The starting design was a 115-residue nanobody (VHH) directed at a DUF35 domain-containing protein from Pseudomonadota.

Target sequence: MSNDQAPKDYRESLIHLEYQYTAGSATTTFLNQVKEGRLVGQACPKCQAVYVPPRGSCPRDGIATTIEVPLTDKGCIESFTVVHIPIPGNPIVPPYVCAMVRLDKANISFLHLIQGVEIDNIRIGMRIQAVWKPKEEWTHSLENIKWFAPIDEPDIDVSTLRFQAS

Starting nanobody: QVQLQESGGGLVQAGGSLRLSCAASGSISSKDNMTWYRQAPGKQREWVATMTSRGKLYYASSVEGRFTLSRDNAKNTVYLQMNSLKPEDTAVYYCNLWSPEDNYWGQGTQVTVSS

Residues are numbered sequentially along each chain, not by an antibody scheme. All structures and outcomes were computed, and none was tested experimentally.

The binder's framework residues Y37 and W47 hydrogen-bonded to the backbone of target K46 and P45, respectively. In CDR2, T50 and Y58 lay against target P45, with T50 bonding to its backbone and Y58 to target T66. Binder N33 and T52 touched target I67, and R54 formed a salt bridge with E68. Target Q48 took hydrogen bonds from Y37 and N96. In CDR3, W98 covered target A43, Q48 and I67, while P100 rested on V69 and bonded through its backbone to K105.

## Trial 1: positions 33 and 100

N33I/P100Q ranked far lower than the start. The variant could not be placed reliably, so the fate of the contacts with target I67, V69 and K105 was unknown. A polar glutamine may have suited V69 poorly, but either change could have been responsible.

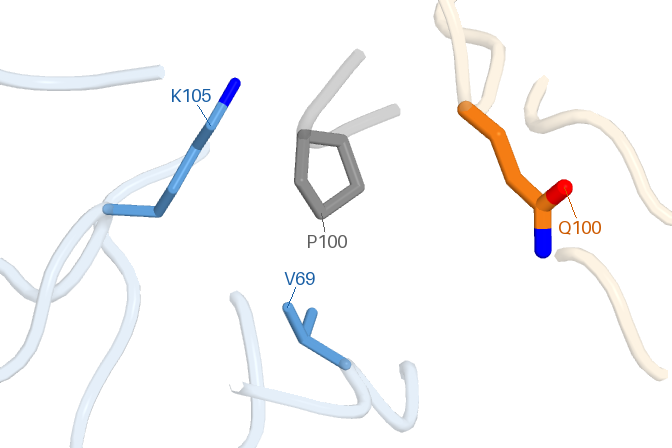
P100Q laid onto the earlier pose near target V69 and K105, with the old side chain gray, the new one orange and target residues blue. Only one of the repeated predictions is pictured each time, with dashes for its possible hydrogen bonds; some don't hold up in repeat predictions, and the text doesn't count them.

## Trial 2: positions 50 and 58

T50I/Y58H came out far behind the start in the prediction. I50 still touched target P45 but lacked the hydroxyl that had bonded to its backbone. H58 left P45 and met T66 without a hydrogen bond. The binder moved, Y37 switched from the K46 backbone to that of P45, and new contacts apparently failed to offset those lost at I67 and V69.

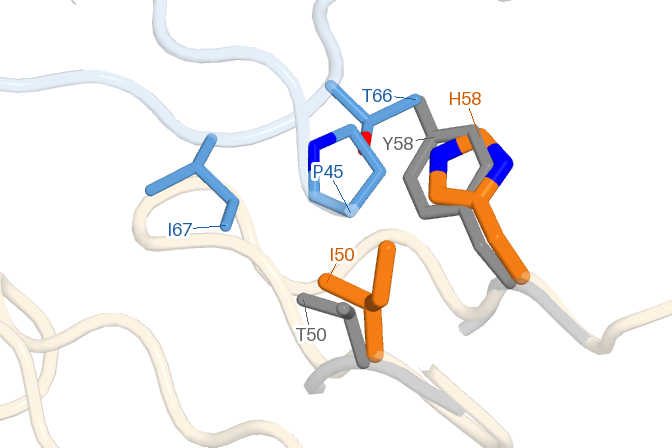
T50I/Y58H near target P45, T66 and I67, with the old binder laid onto the new pose.

## Trial 3: positions 58 and 98

By the model, Y58M/W98H was far less likely to bind than the start. No dependable complex emerged. Both large aromatics had been replaced at once, and the smaller, more polar histidine probably covered target A43, Q48 and I67 less well than tryptophan.

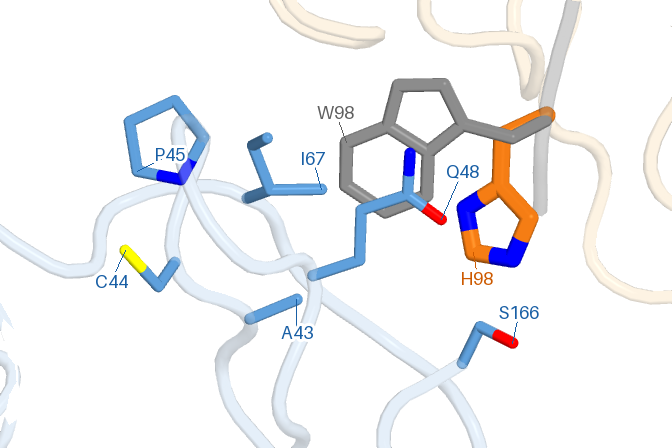
W98H laid onto the earlier pose near target A43, P45, Q48 and I67.

## Trial 4: positions 58 and 100

Y58S/P100I was inferior to the start by the score. Serine gave up the tyrosine's contacts with target P45 and T66, perhaps being too short to reach. In a displaced binder, I100 kept the backbone bond to K105 but lay against P70, L71 and T72 instead of V69. Binder N33 also left target I67, and Y37 and W47 let go of K46.

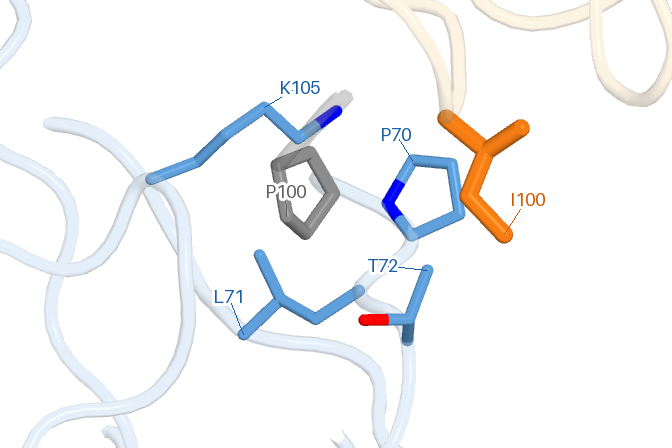
P100I near target P70, L71, T72 and K105, with the old binder laid onto the new pose.

## Trial 5: positions 31 and 98

K31S/W98F ranked far below the start. In CDR1, K31 had only grazed target P70, and serine made no lasting contact. F98 retained A43 and Q48 but no longer reached I67. That lost hydrophobic contact was the likelier cause, although the changes were not separated.

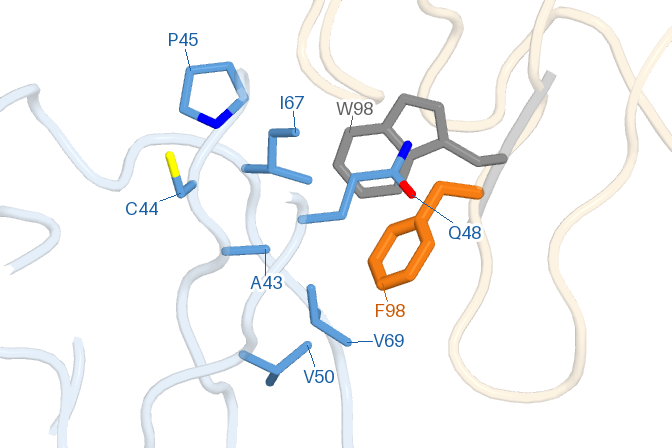
W98F among target A43, Q48, V50, I67 and V69.

## Trial 6: positions 56 and 101

K56E/E101D came out ahead of the start in the prediction and became the best design so far. In CDR2, a lysine that had brushed target T66 became a glutamate that hydrogen-bonded to it. In CDR3, a glutamate at the fringe of target K105 became an aspartate that formed a salt bridge, presumably because the shorter side chain positioned its charge better. Either new interaction could have contributed.

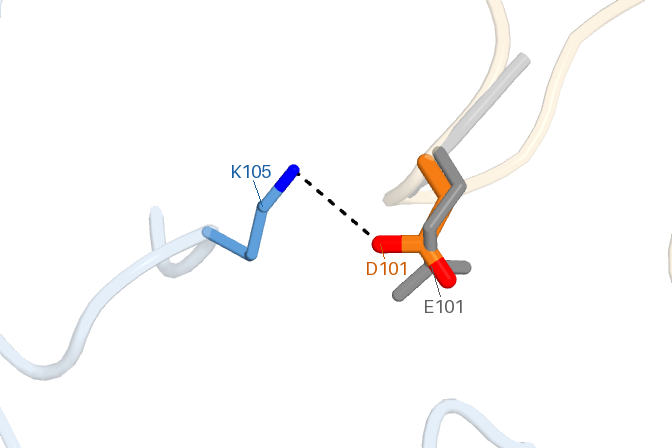
E101D beside target K105.

## Trial 7: positions 56 and 103

E56D/N103S ranked level with the best design so far and was not kept. The shorter D56 lost the hydrogen bond to target T66, and binder P100 lost its backbone bond to K105. Neither residue at 103 engaged the target consistently. The tie suggested that those two bonds were not essential.

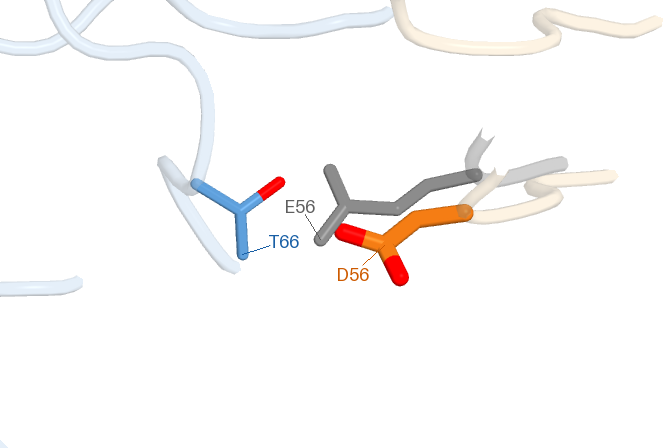
E56D beside target T66.

## Trial 8: positions 58 and 100

Y58M/P100L was far inferior by the score to the best design so far. Y58 had engaged target P45 and T66, and P100 had lain against V69 and K105, but the variant's placement was too uncertain to read. Methionine at 58 had now appeared in two such variants, though never alone.

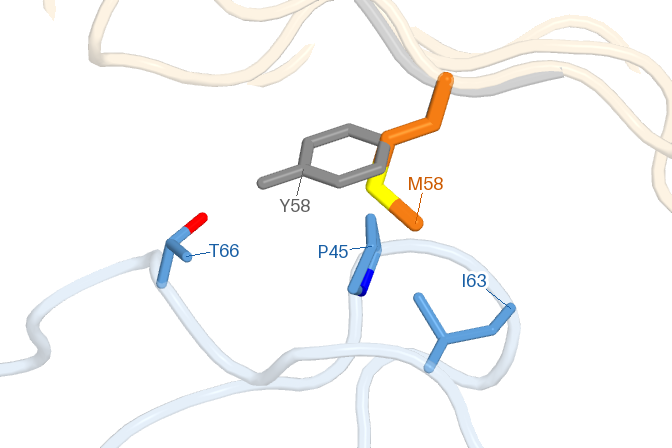
Y58M laid onto the earlier pose near target P45, I63 and T66.

## Trial 9: positions 35 and 58

The model rated T35E/Y58F far less likely to bind than the best design so far. It found no trustworthy binding mode. Phenylalanine removed the hydroxyl available to target T66, while glutamate replaced a small CDR1 residue at the edge of target P45. Burying a charge beside that proline may have been the larger cost.

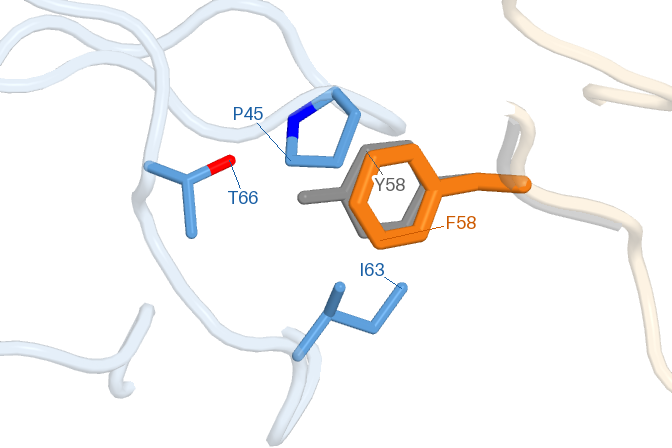
Y58F laid onto the earlier pose near target P45, I63 and T66.

## Trial 10: positions 33 and 52

N33W/T52M fell far behind the best design so far in the prediction. Both original side chains were small and touched target I67. Their bulkier replacements may have crowded it, but without a reliable structure this remained an inference.

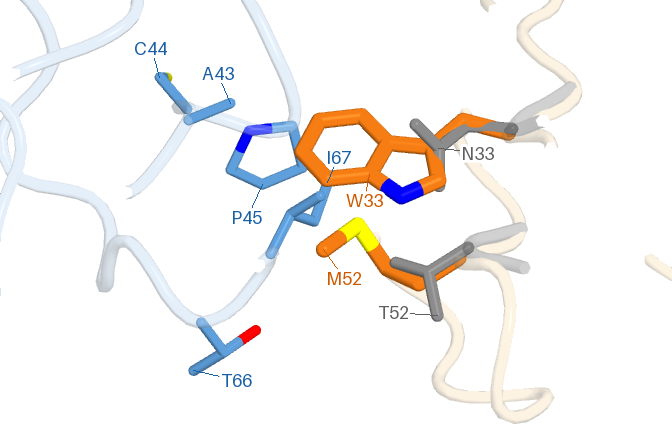
N33W/T52M laid onto the earlier pose near target P45, T66 and I67.

## Trial 11: positions 101 and 103

D101R/N103D ranked far lower than the best design so far. Arginine abolished the salt bridge with target K105, position 103 still had no regular partner, and the binder settled differently. Repulsion between two positive side chains was a plausible explanation.

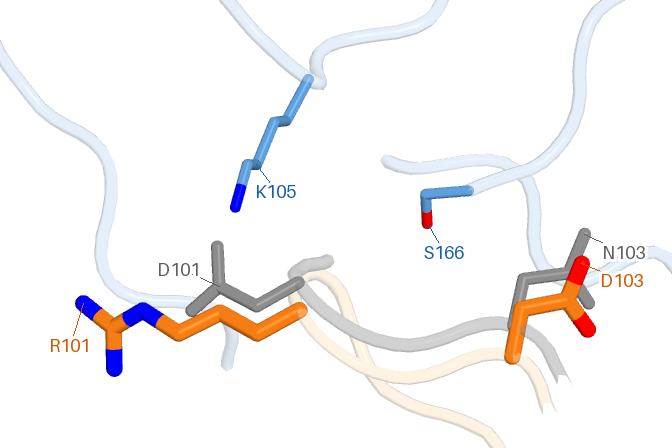
D101R/N103D near target K105 and S166.

## Trial 12: positions 58 and 99

Y58V/S99N was superior by the score and replaced the best design so far. Valine kept the nonpolar contact with target P45 without bonding to T66, so an aromatic ring was not required at 58. CDR3 position 99 stayed clear of the target. Elsewhere, binder N103 gained a hydrogen bond to Q48 and P100 lost its backbone bond to K105. A subtle rearrangement of CDR3 may have helped, but neither change could be credited alone.

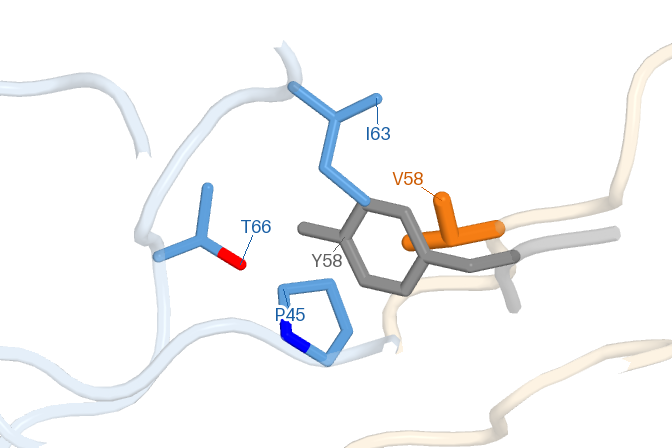
Y58V near target P45, I63 and T66.

## Trial 13: positions 54 and 103

R54T/N103K was about as likely to bind, by the model, as the best design so far, and was not adopted. R54 by then only skimmed target E68, so threonine had little contact to lose. K103 preserved the hydrogen bond to Q48, and binder E56 gained contact with target T66.

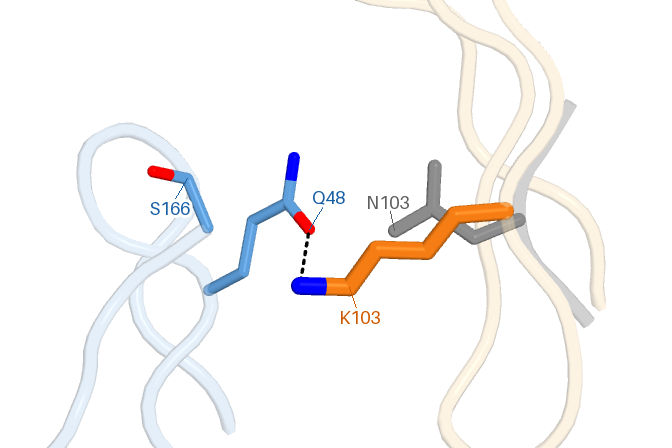
N103K near target Q48 and S166.

## Trial 14: positions 35 and 98

By the score, T35E/W98S was far inferior to the best design so far. The complex could not be modelled with confidence. Serine was probably too small to replace a ring spanning target A43, P45, Q48 and I67, and glutamate again put a charge near P45.

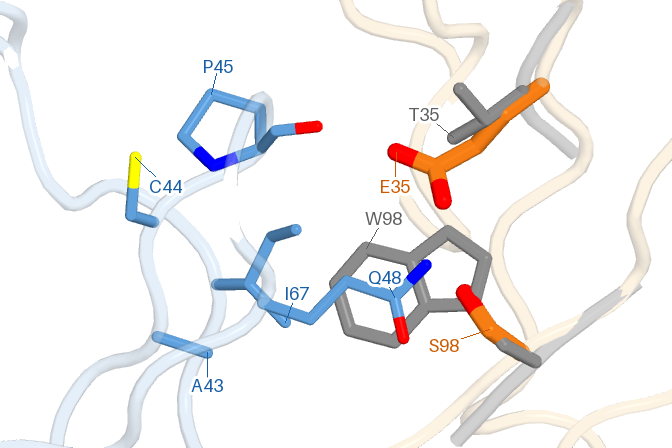
T35E/W98S laid onto the earlier pose near target A43, P45, Q48 and I67.

## Trial 15: positions 54 and 100

R54T/P100V ranked higher than the best design so far and was kept. T54 again shed the marginal contact with target E68. Proline had touched only V69 in the preceding design, whereas valine lay against both V69 and K105. Because R54T had also been part of the tie in trial 13, valine was the likelier source of the gain, though it was never tried alone.

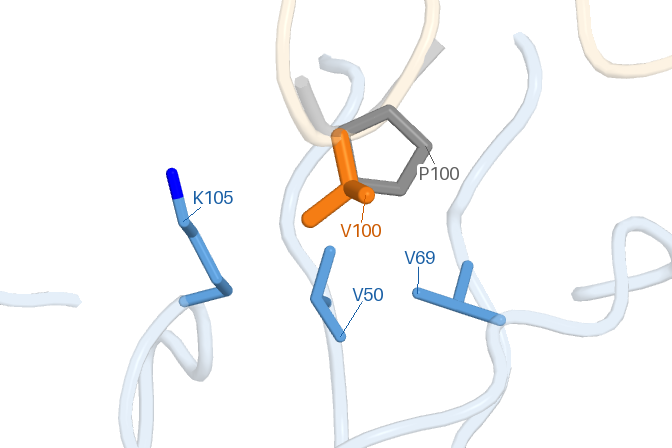
P100V near target V50, V69 and K105.

## Final design and target preferences

The best design overall carried R54T/K56E/Y58V/S99N/P100V/E101D. It ranked far higher than the start, and its interface was predicted with confidence.

Final nanobody: QVQLQESGGGLVQAGGSLRLSCAASGSISSKDNMTWYRQAPGKQREWVATMTSTGELVYASSVEGRFTLSRDNAKNTVYLQMNSLKPEDTAVYYCNLWNVDDNYWGQGTQVTVSS

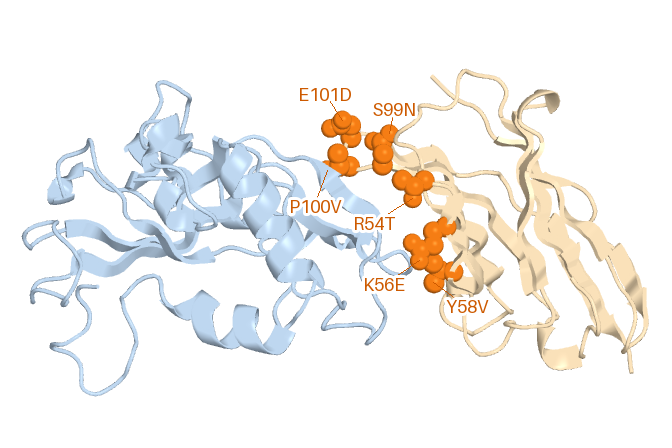
The final complex, with the target pale blue, the binder pale orange and side chains that differ from the start as orange spheres.

The predictions favored a binder that gripped the backbone of target P45 and K46 through W47, T50 and Y37, and offered Q48 polar partners at 37, 96 and 103. They favored tryptophan at 98 across target A43, Q48 and I67, with small residues at 33 and 52 beside I67. Compact valines suited position 58 against P45 and position 100 against V69 and K105. Aspartate at 101 paired with target K105, while glutamate at 56 supplied a useful but apparently dispensable bond to T66.

The predictions disfavored designs with a smaller residue at 98, more bulk at 33 and 52, glutamate at 35, no hydroxyl at 50 or a positive charge at 101. Valine was the only replacement at 58 or 100 found in an improved design. Every trial combined two changes, so these single-position preferences remained inferences.